User: The target is a virulence-associated protein from Xenorhabdus, possibly just one domain: MTKRMPPHPECYISEEMVHLNMSLKELAQAMDVSPSTIWQLVEGRVAVTPAMAVRLSIALGSTAEMWLRLQEAYTAAIEK
The starting binder is a nanobody: QVQLVETGGGLVQPGGSLKLSCAASGSISSFYSVGWYRQAPGKQRELVATMILESITYSEDSVKGRFTISRDNAKNTVYLQMNSLKPEDTAVYYCNARLSPYDRREYWGQGTQVTVSS

This is the structural model for those sequences.
Amino acid sequence: MTKRMPPHPECYISEEMVHLNMSLKELAQAMDVSPSTIWQLVEGRVAVTPAMAVRLSIALGSTAEMWLRLQEAYTAAIEK
Amino acid sequence: QVQLVETGGGLVQPGGSLKLSCAASGSISSFYSVGWYRQAPGKQRELVATMILESITYSEDSVKGRFTISRDNAKNTVYLQMNSLKPEDTAVYYCNARLSPYDRREYWGQGTQVTVSS
């Protein structure tokens, strides 16, 4: 039986950007980070840190706790 | 298995234009992200332009407004339109793709040389 991997938080970030019709530049501005940082987040090149989770919750909604739980679930799954 | 093959590189004068193509083959249902990277001699490979979920685009400041990434899903092909080329754009250009956010695998082409010189 094949277990489904939890998606990387990048999937939720990028899908919400599409849903909100938000550009990468607009998200970077809303989060007060560089566009390069957003690109790294949506490509899964950097993990969602507590500080980044707060910024994500402000810009995209939900809560910082939710964003951190998504990261933690993904990290736990790849370590198995 | 996915294979990426770049074409369209060459020698061009400053101010000129080139259009690079990246043909994807293999078992492909969709792309999560596609992108173009470049590596000049003695430098690290750097992102040039990328497209995520067919609509989110990002490009480096040095090429912003001059390079445009696009794709043709019917042909499984990704393009990079390069305008107003400068000598500093000289590099080997690589196509990159990821098929799914659930999978960390990246696929890379072998690269195509772009040389901007008078």
Where do they meet?

Reply: On target helices bearing E10, S14, V18, L24, W39 and E43, plus the loops around H8 and R45. Numbering is sequential along each chain, not an antibody scheme. All structures and binding changes here are computed predictions, not observations. Each step makes substitutions in the best nanobody so far, the parent.

User: First come Y32D, Y58S and R104K. Y32 hydrogen-bonds to target S14 and V42, Y58 lies against target L24, P35, S36 and W39, and R104 pairs with target E10.

Reply: Predicted affinity falls. No reliable pose emerges, so new contacts are unknown. Losing two aromatic rings may matter, but the substitutions can't be separated.

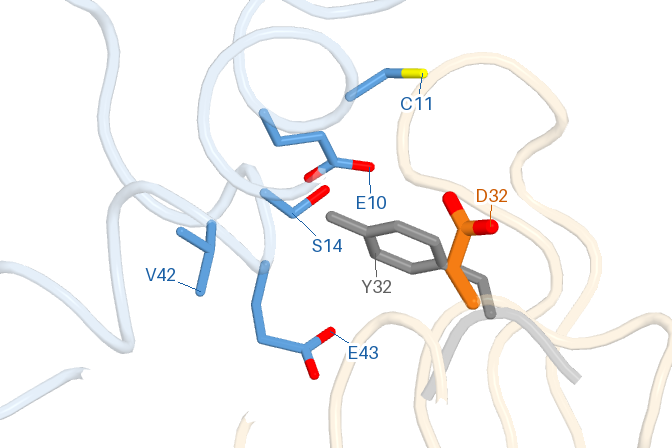
Y32D overlaid on the parent's pose near target E10, S14 and V42, with the old side chain gray, the new orange and the target blue. Only one of the repeated predictions is pictured each time, with dashes for its possible hydrogen bonds; the discussion ignores those that don't recur across predictions.

User: What about I52L, I56P and Y58W in CDR2? I52 touches target V42, I56 meets target S14, M17, V18 and L24, and Y58 adjoins target W39.

Reply: Together they are expected to hurt badly, leaving the pose uncertain. Proline may distort the loop, or the other shapes may fit poorly.

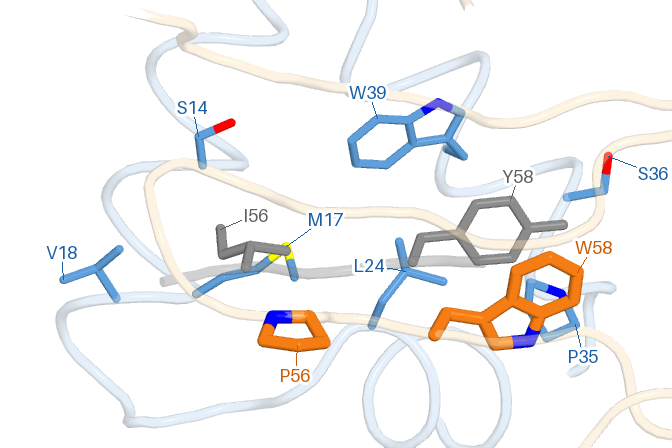
Y58W and I56P near target V18, L24 and W39.

User: And S33N, I56D and P101Y? S33 hydrogen-bonds to target E43, I56 covers the target's V18 patch, and P101 touches target E10 and C11.

Reply: The predicted effect is strongly negative, with no dependable pose. One suspect is aspartate's charge on a largely hydrophobic patch.

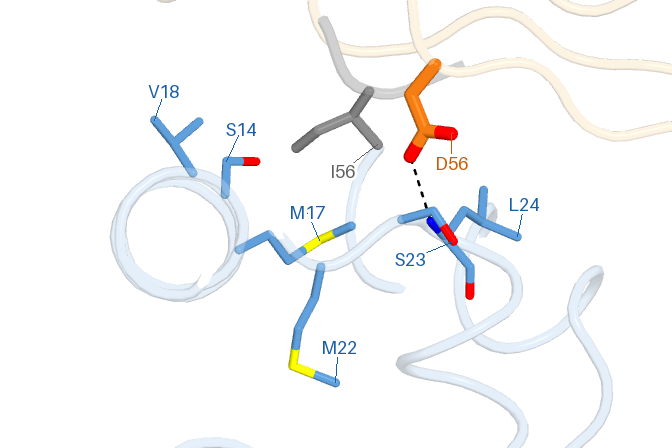
I56D near target M17, V18 and L24.

User: E106 in CDR3 forms a salt bridge with target R45. What does E106D do?

Reply: It is predicted to destabilize the complex severely, and the binder can't be placed with confidence. The charge is unchanged, so the shorter side chain may be responsible.

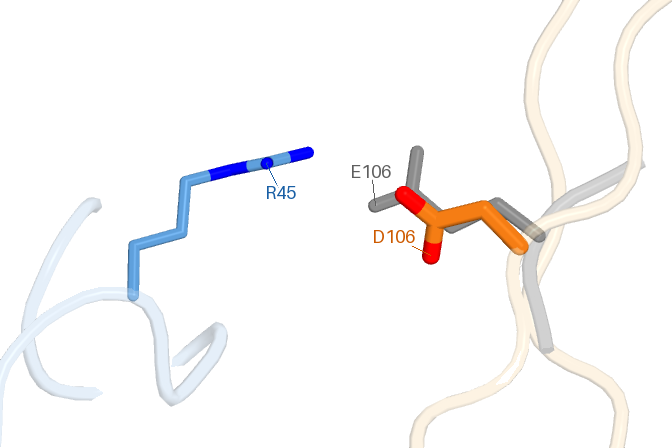
E106D beside target R45.

User: T57 only grazes target L24. How does T57V fare?

Reply: Predicted affinity holds about level, so the parent stays. Valine also just grazes L24. Elsewhere, E106 loses its salt bridge to target R45, hinting that this pair is dispensable.

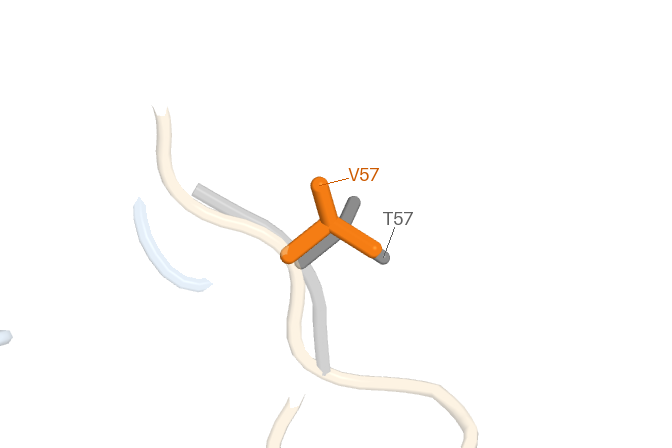
T57V, with no target residue close enough to draw.

User: Next are Y32E, L53Y and I56T. Y32 and I56 both contact target S14, while L53 rests on target S14, E15 and V18.

Reply: Predicted affinity falls steeply, and the pose is unresolved. Changing three residues around one helix may spoil their joint fit.

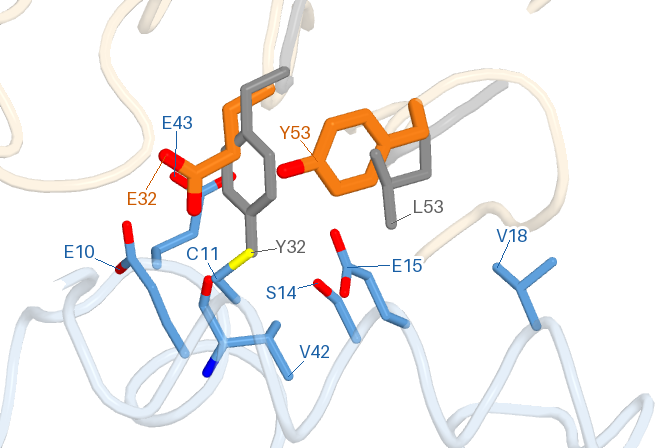
Y32E and L53Y overlaid on the parent's pose near target E10, S14, E15 and V18.

User: What of S55D, I56L and Y58N? S55 brushes target V18, and the other two share target L24.

Reply: This set is expected to hurt considerably and gives no trustworthy pose. Asparagine offers less packing surface than tyrosine, though any of the three could contribute.

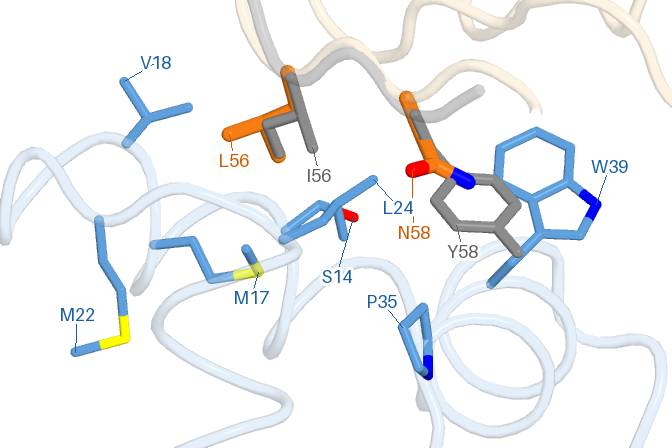
I56L and Y58N near target V18, L24 and W39.

User: Now T57E, P101S and Y102R. T57 skims target L24, P101 sits on target E10 and C11, and Y102 on target P7.

Reply: The predicted effect is positive, making this the parent. E57 still skims L24. S101 keeps C11 and gains a backbone-to-backbone hydrogen bond with target H8, possible because serine has the amide hydrogen proline lacks. R102 keeps P7 and bonds to the backbone of target M5, despite nearing the positive target R4. Binder R104 also gains a bond to H8. This network probably helps, but no single substitution can take the credit.

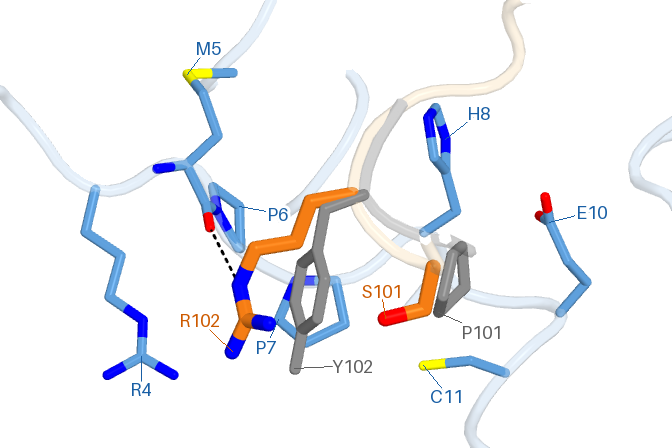
Y102R and P101S near target R4, M5, P7 and H8.

User: How about S33R, Y58S and R104Y? S33 bonds to target E43, Y58 leans on target W39, and R104 holds target H8 and E10.

Reply: They are predicted to destabilize the complex greatly. Without a credible pose, I can only infer that disturbing three separate anchors is too much.

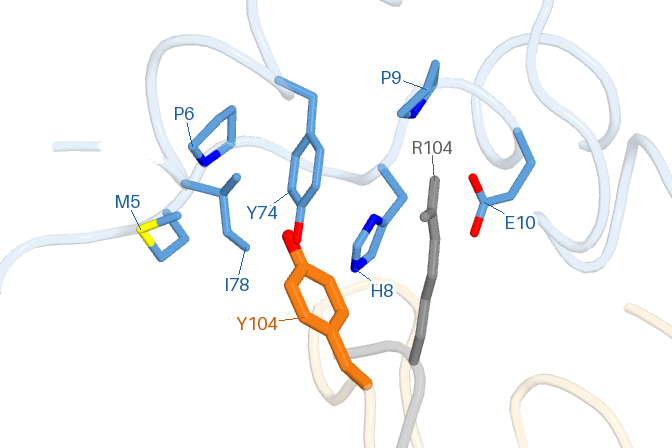
R104Y overlaid on the parent's pose near target H8, E10 and Y74.

User: L99 has no lasting target contact. What happens with L99P?

Reply: The predicted effect is neutral, and the parent is retained. Proline makes no steady contact either, and CDR3 apparently accommodates it.

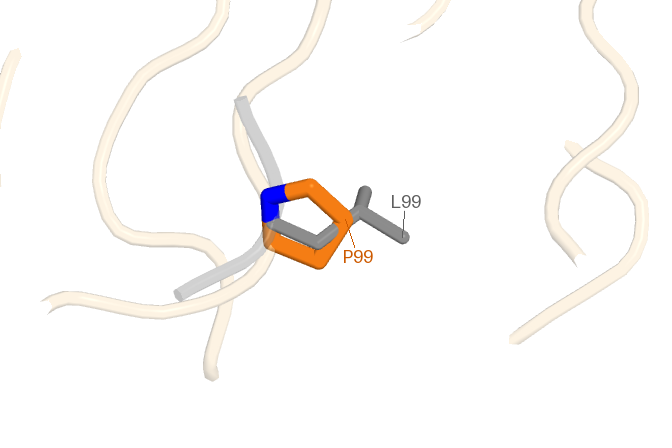
L99P, with no target residue within drawing range.

User: R104 hydrogen-bonds to target H8 and pairs with target E10. And R104L alone?

Reply: That is expected to hurt. Leucine can make neither bond and merely brushes target Y74, while binder S101 also loses its bond to H8. Arginine likely helps organize this part of the interface.

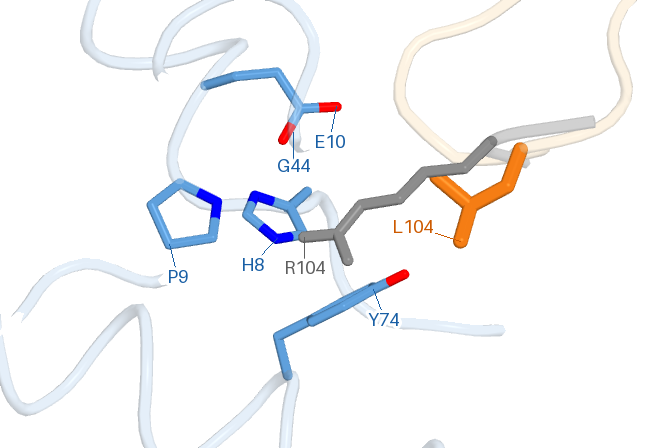
R104L near target H8, E10 and Y74.

User: Consider S33W, Y58L and R102S. The old residues contact target E43, the target's W39 patch, and target M5 and P7, respectively.

Reply: Predicted affinity falls sharply, with no convincing pose. Tryptophan may crowd serine's space, but the cause isn't isolated.

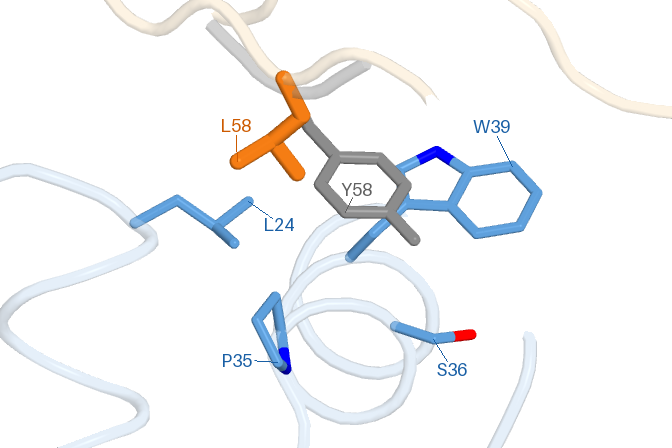
Y58L overlaid on the parent's pose near target L24, P35, S36 and W39.

User: What about Y58Q by itself, replacing the ring against target L24, P35, S36 and W39?

Reply: The predicted effect is heavily negative, and the pose becomes unreliable. This isolates position 58. Since every set replacing it also does worse, including those with leucine or tryptophan, the patch probably suits tyrosine's particular shape.

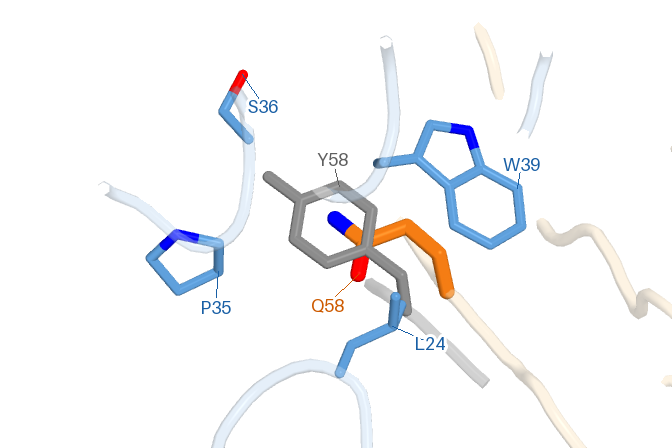
Y58Q near target L24, P35, S36 and W39.

User: T50 lightly touches target W39 and E43. How does T50F do?

Reply: It is expected to hurt a great deal. Phenylalanine packs against target W39 and V42, but binder R98 loses its salt bridge and backbone hydrogen bond with E43. The added bulk seems to cost more in polar contacts than it returns in packing.

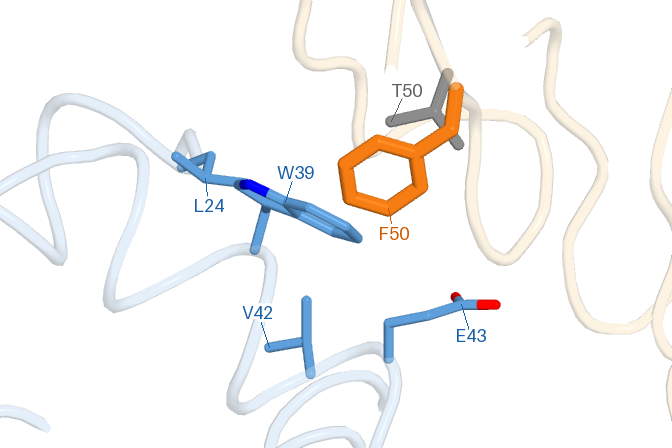
T50F near target W39, V42 and E43.

User: E54 in CDR2 makes no steady target contact. What does E54G do?

Reply: It is predicted to stabilize the complex and is carried forward. Glycine makes no steady contact either, so contacts don't explain this. It may ease the loop's turn, or remove a charge unwelcome near the target's glutamates.

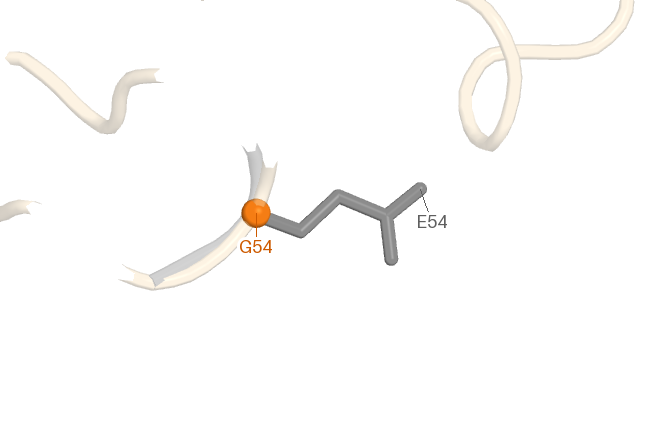
E54G, with no target residue near enough to show.

User: S101 bonds to target H8's backbone and touches target C11. And S101H?

Reply: Predicted affinity falls. Histidine keeps C11, but both its backbone bond and binder R104's bond to H8 disappear. The larger side chain probably shifts the loop.

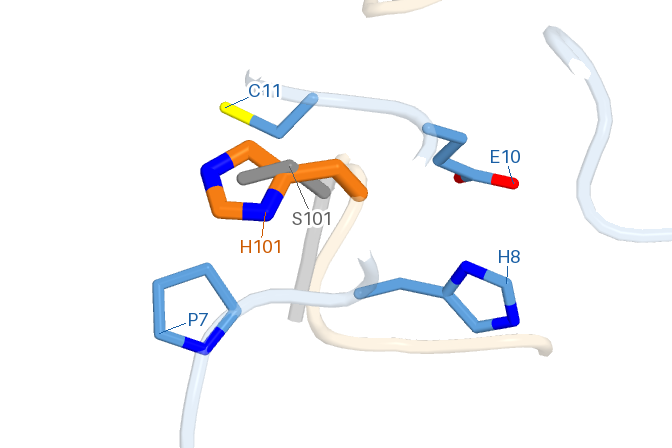
S101H near target P7, H8 and C11.

User: E106 pairs with target R45. What about E106Q?

Reply: This is expected to help, and it becomes the parent. Glutamine gives up the salt bridge and hardly touches R45, so contacts don't account for the gain. Given the E106D result, length may matter more here than negative charge.

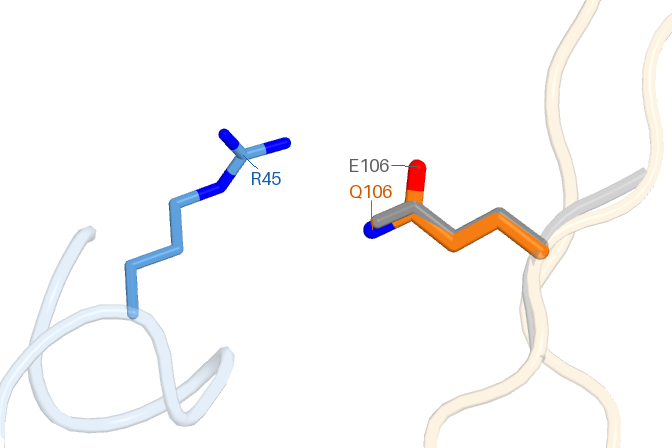
E106Q beside target R45.

User: Which design comes out best?

Reply: The one carrying E54G, T57E, P101S, Y102R and E106Q: QVQLVETGGGLVQPGGSLKLSCAASGSISSFYSVGWYRQAPGKQRELVATMILGSIEYSEDSVKGRFTISRDNAKNTVYLQMNSLKPEDTAVYYCNARLSSRDRRQYWGQGTQVTVSS
Its predicted affinity is far above the starting design's, and its interface is modelled with confidence.

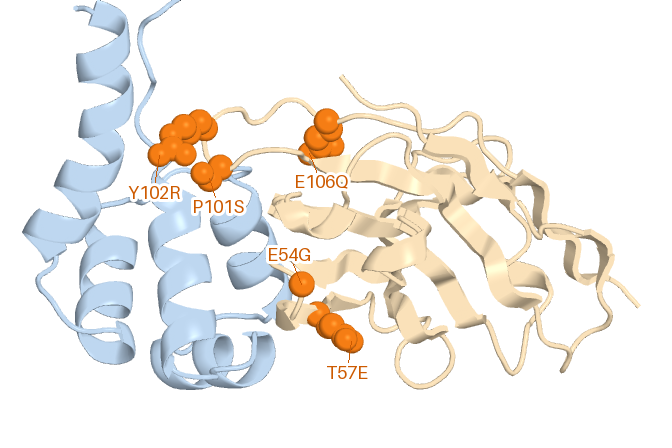
The final complex, with the target pale blue, the binder pale orange and the changed side chains as orange spheres.

User: So what does this target want from a binder?

Reply: The predictions favor tyrosine at binder position 58 against the target's L24 and W39 patch, and arginines at 98 and 104 facing target E10, E43 and H8. Binder Y32 and S33 supply hydrogen bonds, while I52, L53 and I56 supply hydrophobic packing. These five seem worth keeping, though they change only in combinations.

Along the target's N-terminal loop, the predictions favor a small residue with a free backbone amide at binder 101, alongside R102. Glycine is preferred at 54 and glutamine at 106, while 57 and 99 appear tolerant. Avoid bulk at 50, histidine at 101, leucine at 104, aspartate at 106, and replacing Y58.